Researcher: The target is an Mth938-like domain-containing protein from Hyphomicrobiales: MSHRGSILATPSGVRKWPVTSFAEVTEDSLRPVIDEAGTIDFLLVGTGPDIAFFPPALREALKAAGITVEAMATGAAARTYNVLVAEERRVAAALIAVD

The starting nanobody, numbered sequentially along its chain, is: QVQLVESGGGLVQAGGSLRLSCAASGSSFSAFLMGWYRQAPGKQREVVATSFRSDNIYYADSVKGRFTISRDNDKNTVDLQMNNLKPEDTADYYCRAIFPTSDDDLLDYWGQGTQVTVSS

The two are predicted to dock like this:
């Protein structure tokens, strides 16, 4: 199994995210992020090779947990995440794999 | 090529107010992130406030309730309204803008800075 798949990065660590396309993203697939909500202000979502629309229902579910979402293409999301982590910001990333 | 131009710095008495402005030129796309950072003499640069294109806003704890960031996505401008200024707010203030690329490295731009001095 390749480790170049989708990933979740949270304050507790980086892990494999069993989501292969943005259409598969659900509140349940983001549960590990929601479980750490007390330590996360922002979730950067990499939607794949191109930006995709983040569903309003998911955005509201995360906001109810105190987490604000920024969606963008995965490459931009990964690089923005690194910038924010270097600034010690309370950030997580959910990155859909790109080939 | 993107250029960031800051303005609005100066000398102000403690308790006073200043408004910093920054305009990014040279791109037809809205920045993902625009914000204000500061660096006091002998200290590392620190984040003050940032705003994503979606109005997802962050403030450093030291400025919450006193500073307000605002941006105009169409004009790629970001302002920082600074109220109830304290001597510890004295620093060089820098505008930053991060732009998306198609598949290249992150385009991360900094302004030249504007000095804010708060006298007691």
């Amino acid at each position: 199994m390749s480790h170049r798949g989708s990933i979740l990065a949270t304050p507790s660590g980086v892990r494999k995210w069993p989501v292969t396309s943005f259409a598969e993203v659900t509140e349940d697939s983001l549960r590990p992020v929601i479980d750490e909500a007390g330590t996360i202000d922002f979730l950067l979502v990499g939607t794949g090779p191109d930006i995709a629309f983040f569903p309003p229902a998911l955005r509201e579910a995360l906001k109810a947990a105190g987490i604000t979402v920024e969606a963008m293409a995965t490459g931009a999301a990964a690089r923005t995440y690194n910038v924010l982590v270097a600034e010690e910001r309370r950030v997580a990333a959910a990155l859909i794999a790109v080939d | 090529q993107v250029q960031l131009v800051e303005s609005g710095g100066g000398l102000v008495q403690a308790g006073g107010s200043l408004r910093l402005s920054c305009a990014a030129s040279g791109s037809s796309f809205s920045a993902f992130l625009m914000g204000w950072y500061r660096q006091a003499p002998g200290k590392q640069r620190e984040v003050v406030a940032t705003s994503f294109r979606s109005d997802n806003i962050y403030y450093a704890d030291s400025v919450k309730g006193r500073f307000t960031i605002s941006r105009d996505n169409d004009k790629n401008t970001v302002d920082l309204q600074m109220n109830n200024l304290k001597p510890e707010d004295t620093a060089d203030y820098y505008c930053r803008a991060i732009f998306p690329t198609s598949d290249d490295d992150l385009l991360d731009y900094w302004g030249q800075g504007t000095q804010v001095t708060v006298s007691s």

Modeller: All structures and outcomes here are computed predictions, plausible but untested by experiment.

Researcher: What does Asn56Tyr + Asp104Asn do to the nanobody?

Modeller: It is predicted to improve binding, and this design becomes the parent. In CDR2, Asn56 lay against target Phe42 and Glu70; the larger tyrosine covers Asp41, Phe42 and Thr68 and hydrogen-bonds to Asp41. In CDR3, residue 104 trades a backbone hydrogen bond to target Arg79 for bonds to the backbone of Pro49, Thr74, Gly75 and Ala76. The pose also shifts, and neither edit can take sole credit.

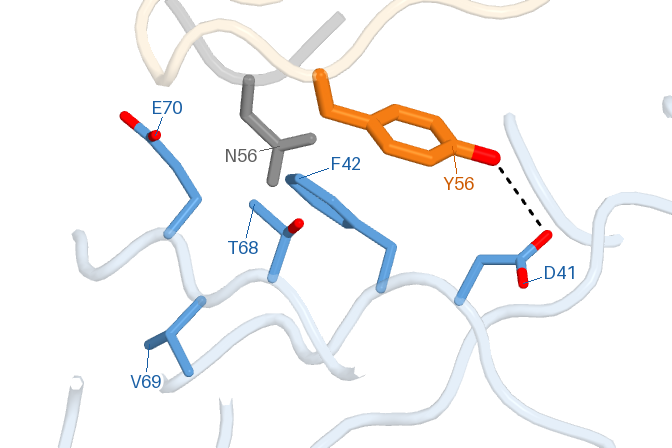
Asn56Tyr, with the old side chain gray, the new one orange, and target residues including Asp41, Phe42 and Thr68 blue. Each close-up shows one of several predicted models, with close polar atoms joined by dashes; a bond that most other predictions lack is treated as absent in the text.

Researcher: What about Arg53His + Tyr58Gln in CDR2?

Modeller: Predicted affinity is about level, so the parent stays. Histidine gives up arginine's salt bridge to target Glu70, while Gln58 replaces ring packing against target Arg89 with a hydrogen bond. Binder Tyr37 also bonds to Arg89, so gains may offset losses.

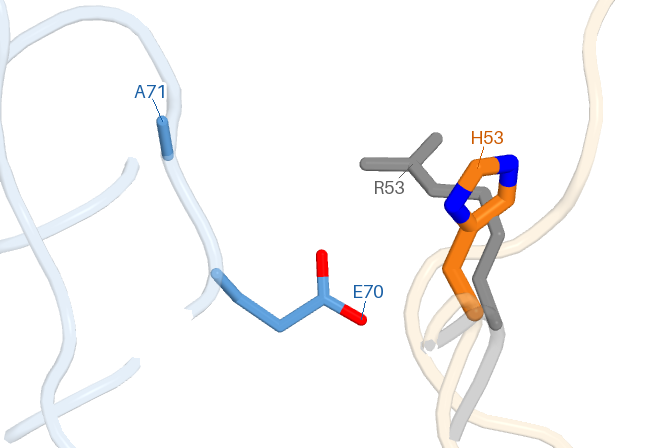
Arg53His beside target Glu70 and Ala71.

Researcher: And Arg96Leu + Leu106His in CDR3?

Modeller: That is predicted to destabilize the complex severely. Arg96 formed a salt bridge with target Glu87, and Leu106 rested against target Arg79. No reliable pose emerges, plausibly because leucine cannot replace the charge pairing.

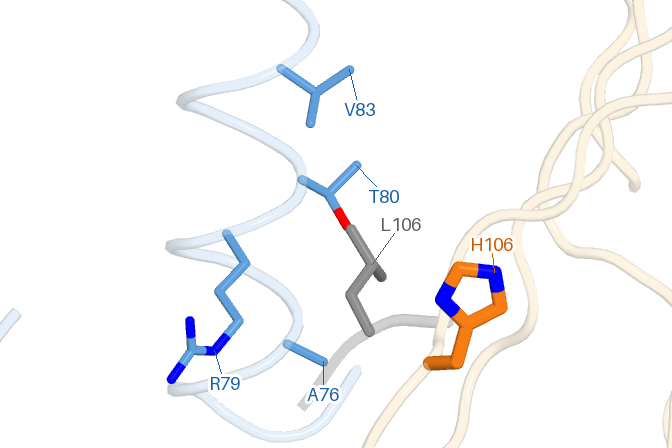
Leu106His overlaid on the parent's pose, near target Arg79, Thr80 and Val83.

Researcher: How does Phe52Trp + Tyr58Ile fare?

Modeller: Predicted affinity falls sharply. In the parent's CDR2, Phe52 meets target Phe42 and Leu84, and Tyr58 lies against target Arg89. The variant cannot be placed confidently; tryptophan may be too bulky, or isoleucine a poor substitute for a flat ring.

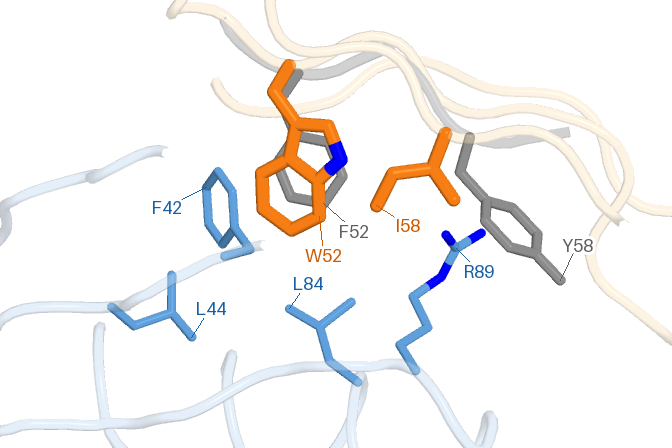
Phe52Trp + Tyr58Ile with target Phe42, Leu44, Leu84 and Arg89.

Researcher: What happens with Ser54Arg + Tyr56Leu?

Modeller: The modelled interaction gets much weaker, with no dependable pose. These CDR2 residues hydrogen-bonded to target Glu70 and Asp41, respectively. Leucine lacks tyrosine's ring and hydroxyl, and arginine may not fit serine's space despite its complementary charge.

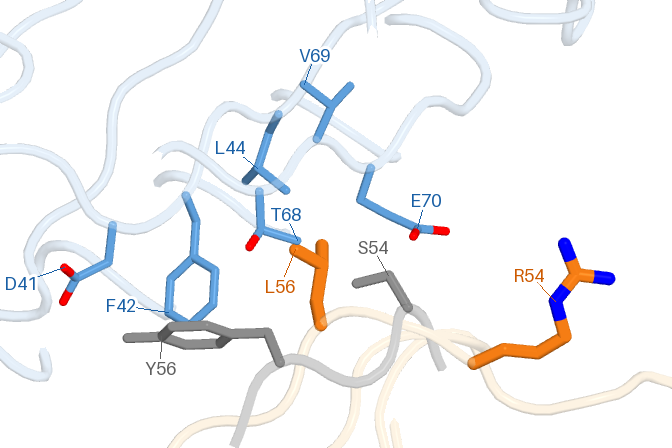
Ser54Arg + Tyr56Leu near target Asp41, Phe42, Thr68 and Glu70.

Researcher: What about Phe32Lys + Pro100Val?

Modeller: Predicted affinity rises, and both edits are carried forward. In CDR1, Phe32 touched target Phe42, Leu44, Glu70, Met72 and Thr80; lysine instead forms a salt bridge with Glu70. In CDR3, Val100 sits against target Ala76, which proline only grazed. Binder Phe52 gains contact with Glu70 and Thr80, though Tyr56 and Asn104 lose some hydrogen bonds. Charge pairing, repacking or both could be responsible.

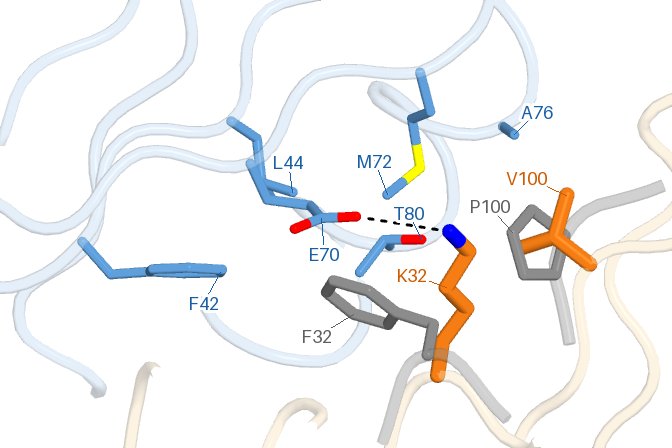
Phe32Lys + Pro100Val with target Glu70, Met72 and Ala76.

Researcher: And Lys32Tyr + Asn104Asp?

Modeller: This pair is predicted to impair binding. Tyr32 contacts target Glu70 and Met72 but loses the salt bridge. Asp104 keeps asparagine's contacts with target Ala73 and Arg79, yet brings a negative charge near target Asp50. Both electrostatic changes may hurt.

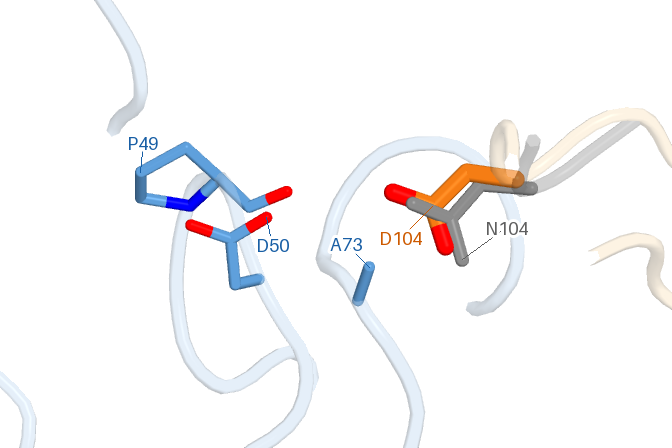
Asn104Asp beside target Pro49, Asp50 and Ala73.

Researcher: What does Asp55Phe + Tyr56Phe do?

Modeller: The modelled interaction gets weaker. In CDR2, Asp55 had no persistent partner, whereas Phe55 reaches target Thr68. Residue 56 loses its hydroxyl and swaps Thr68 for target Asp41, keeping Phe42. These contacts do not clearly explain the decline.

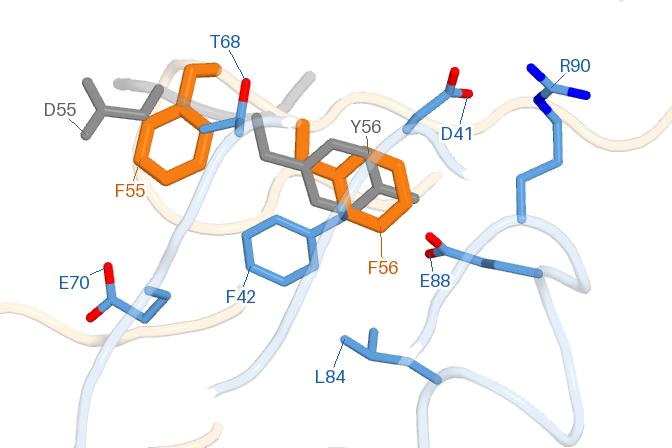
Asp55Phe + Tyr56Phe near target Asp41, Phe42 and Thr68.

Researcher: How about Leu33Asn + Phe52Leu?

Modeller: It is predicted to impair binding greatly, leaving no trustworthy pose. Leu33 in CDR1 only brushed target Leu84, while Phe52 fitted against target Phe42, Glu70 and Thr80. Losing that ring is a plausible cause, though Leu33 might help support its own loop.

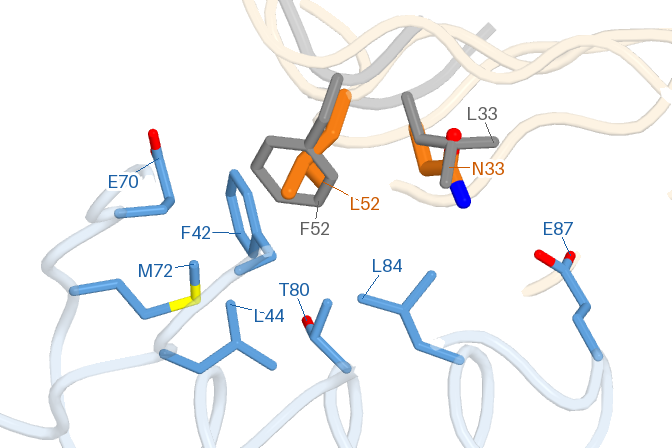
Leu33Asn + Phe52Leu with target Phe42, Glu70, Thr80 and Leu84.

Researcher: And Thr50Ile + Phe52Gln?

Modeller: Predicted affinity falls steeply, and the binder's placement becomes uncertain. Isoleucine cannot reproduce Thr50's hydrogen bond from CDR2 to target Arg89, and glutamine puts a polar amide where the ring met target Phe42. Either mismatch could matter.

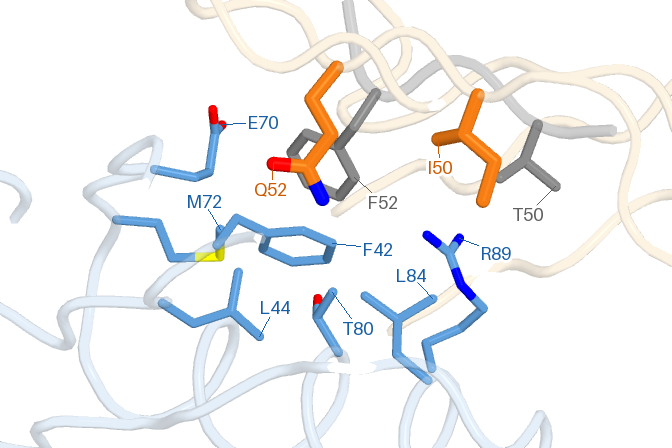
Thr50Ile + Phe52Gln near target Phe42, Thr80 and Arg89.

Researcher: What comes of Arg96Phe + Asp105Gln?

Modeller: These CDR3 edits are predicted to destabilize the complex greatly, with no reliable pose. Asp105 only skimmed target Arg79, so suspicion falls on again removing Arg96's salt bridge to target Glu87.

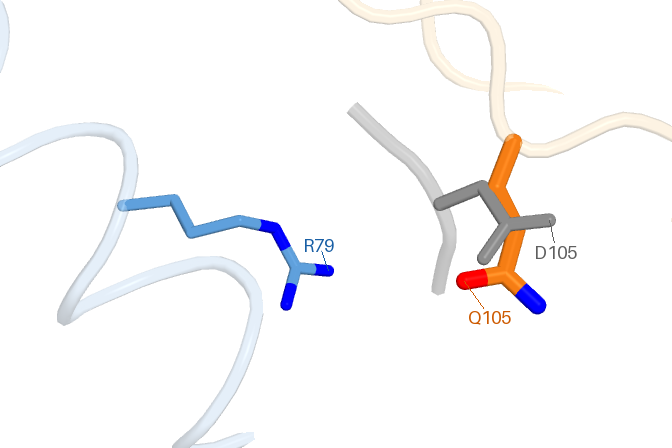
Asp105Gln overlaid on the parent's pose, beside target Arg79.

Researcher: What about Arg53His + Asp55Thr?

Modeller: The modelled interaction is essentially unchanged, and the parent is retained. Either residue at 53 hardly reaches target Glu70. Thr55 adds a hydrogen bond to Glu70 that aspartate lacked, and binder Tyr56 gains one to target Arg89. Extra hydrogen bonds need not pay, perhaps because they replace bonds to water.

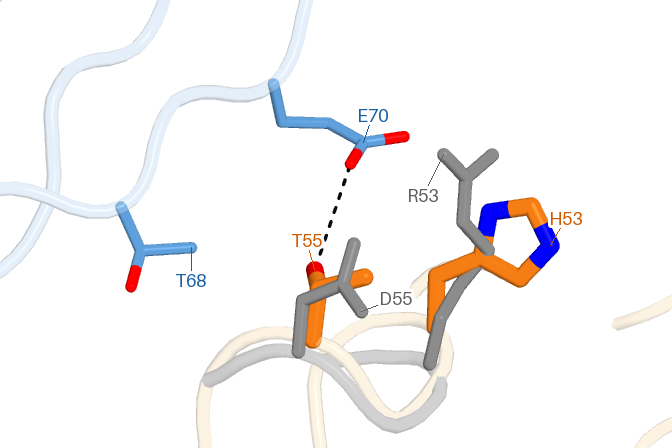
Arg53His + Asp55Thr with target Thr68 and Glu70.

Researcher: And Arg53Lys + Tyr56Arg?

Modeller: Predicted affinity falls a long way, and the binder adopts a different pose. Residue 56 abandons target Phe42 and Thr68 for a hydrogen bond to the backbone of Glu88, while residue 53 grazes Glu88 instead of Glu70. The tyrosine ring may help position CDR2.

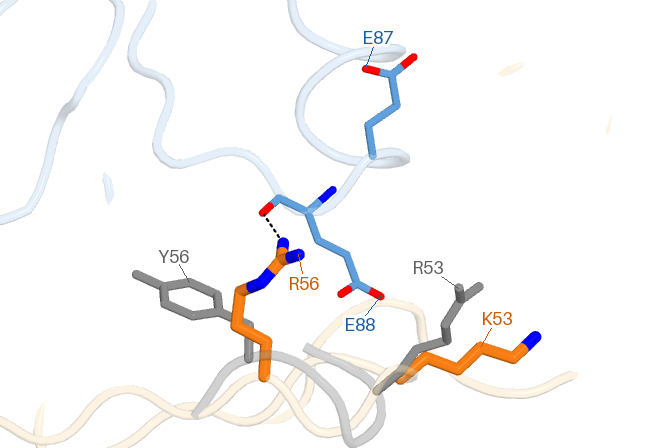
Arg53Lys + Tyr56Arg near target Glu87 and Glu88, with the parent overlaid on the new pose.

Researcher: How does Arg53His + Asn104Trp fare?

Modeller: It is predicted to destabilize the complex. Residue 53 stays marginal, and Trp104 keeps the contacts with target Ala73 and Arg79 while also leaning on Asp50. Since His53 appeared in two neutral rounds, tryptophan is the likelier cause, perhaps by shielding that carboxylate from water.

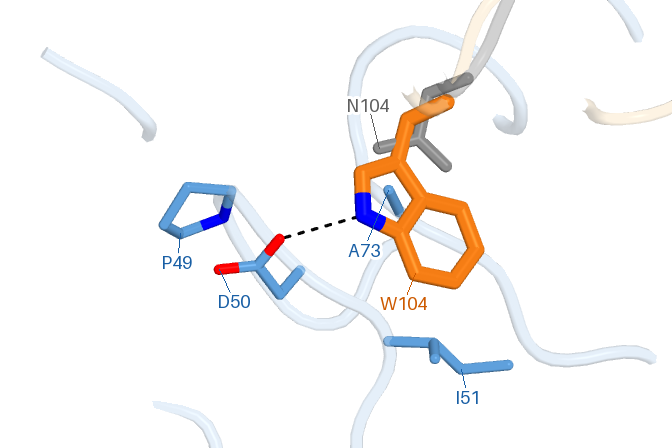
Asn104Trp beside target Pro49, Asp50, Ile51 and Ala73.

Researcher: What happens with Arg53Leu + Leu106Trp?

Modeller: The modelled interaction gets much stronger, making this the parent. Leu106 touched target Arg79 and Thr80; tryptophan spreads across the helical face of Ala76, Arg79, Thr80 and Val83 and hydrogen-bonds to Thr80. Leu53, like arginine, scarcely meets target Glu70. Elsewhere, binder Tyr56 gains a hydrogen bond to Arg89, and Asn104 loses its bond to Arg79. The broad indole probably drives the gain, although no variant isolates it.

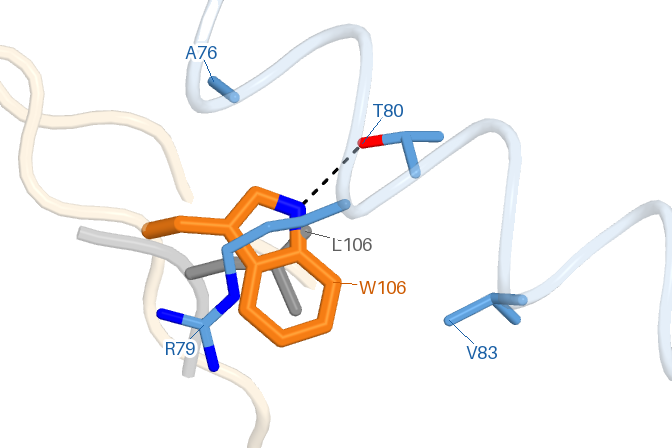
Leu106Trp with target Ala76, Arg79, Thr80 and Val83.

Researcher: What about Lys32Asn + Tyr56Ile?

Modeller: That is predicted to impair binding severely, and no convincing pose remains. Lys32 paired with target Glu70, bonded to Ala71's backbone and touched Met72. Tyr56 covered target Phe42 and Thr68 and bonded to Arg89. Short, neutral asparagine and branched, nonpolar isoleucine seem ill suited to those roles.

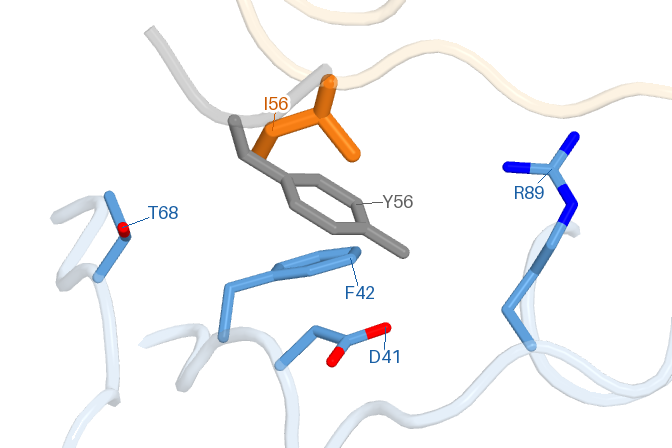
Tyr56Ile near target Asp41, Phe42, Thr68 and Arg89.

Researcher: And Asp55His + Asn104Pro?

Modeller: Predicted affinity falls heavily. Asp55 only brushed target Thr68, but Asn104 hydrogen-bonded to target Asp50 and Pro49's backbone and touched Ala73. Neither replacement holds a steady contact, and the pose shifts, with binder Thr50 switching from target Arg89 to Glu87. Proline donates no hydrogen bonds and may distort CDR3.

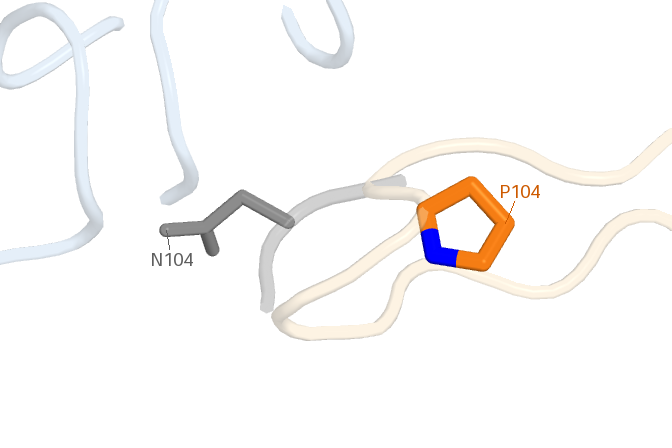
Asn104Pro with the parent overlaid on the new pose, and no target residue close enough to draw.

Researcher: What does Phe52Asn + Tyr58Gln do?

Modeller: The modelled interaction gets far weaker, without a credible pose. Phe52 contacted target Phe42, Glu70, Thr80 and Leu84, and Tyr58 rested on Arg89. Gln58 was tolerated in an earlier round, which suggests that losing the ring at 52 does the damage.

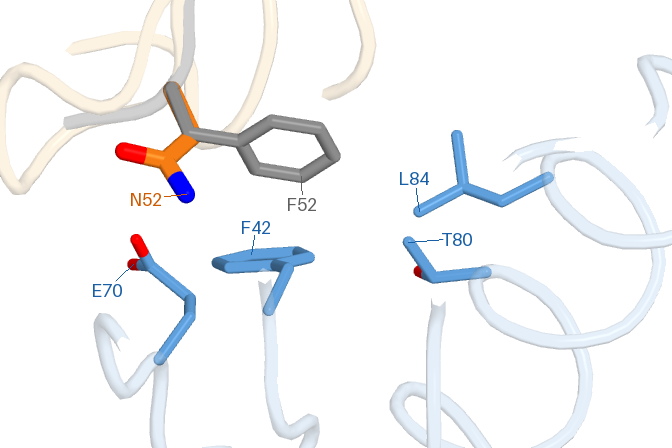
Phe52Asn overlaid on the parent's pose, among target Phe42, Glu70, Thr80 and Leu84.

Researcher: Which design is best overall?

Modeller: The one carrying Phe32Lys + Arg53Leu + Asn56Tyr + Pro100Val + Asp104Asn + Leu106Trp. Its predicted affinity is far above the starting design's, and its interface is confidently modelled. Its sequence is: QVQLVESGGGLVQAGGSLRLSCAASGSSFSAKLMGWYRQAPGKQREVVATSFLSDYIYYADSVKGRFTISRDNDKNTVDLQMNNLKPEDTADYYCRAIFVTSDNDWLDYWGQGTQVTVSS

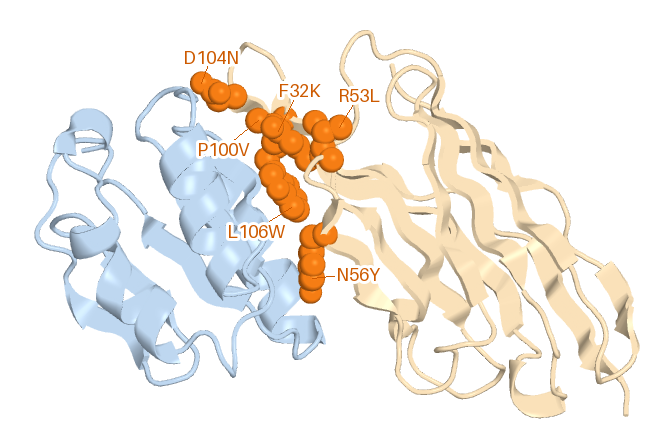
The whole final complex, with the target pale blue, the binder pale orange, and side chains that differ from the start as orange spheres.

Researcher: What does this target want from a binder?

Modeller: Edits came in pairs, so individual roles are inferred. The predictions favor aromatic packing: binder Phe52 against target Phe42 and Leu84, Tyr56 over Phe42 and Thr68, and Trp106 along the helix from Ala76 to Val83, with Val100 also touching Ala76. They favor positive binder residues at 32 and 96, paired with target Glu70 and Glu87, and compact hydrogen-bonding ones: Thr50 for target Arg89, Ser54 for Glu70, and Asn104 for Pro49 and Asp50.

Binder positions 53, 55 and 58 appear to tolerate some changes. The predictions disfavor replacing Phe52 or Tyr56, even with the other aromatics tried, removing either salt bridge, or putting an acidic, bulky or rigid residue at 104.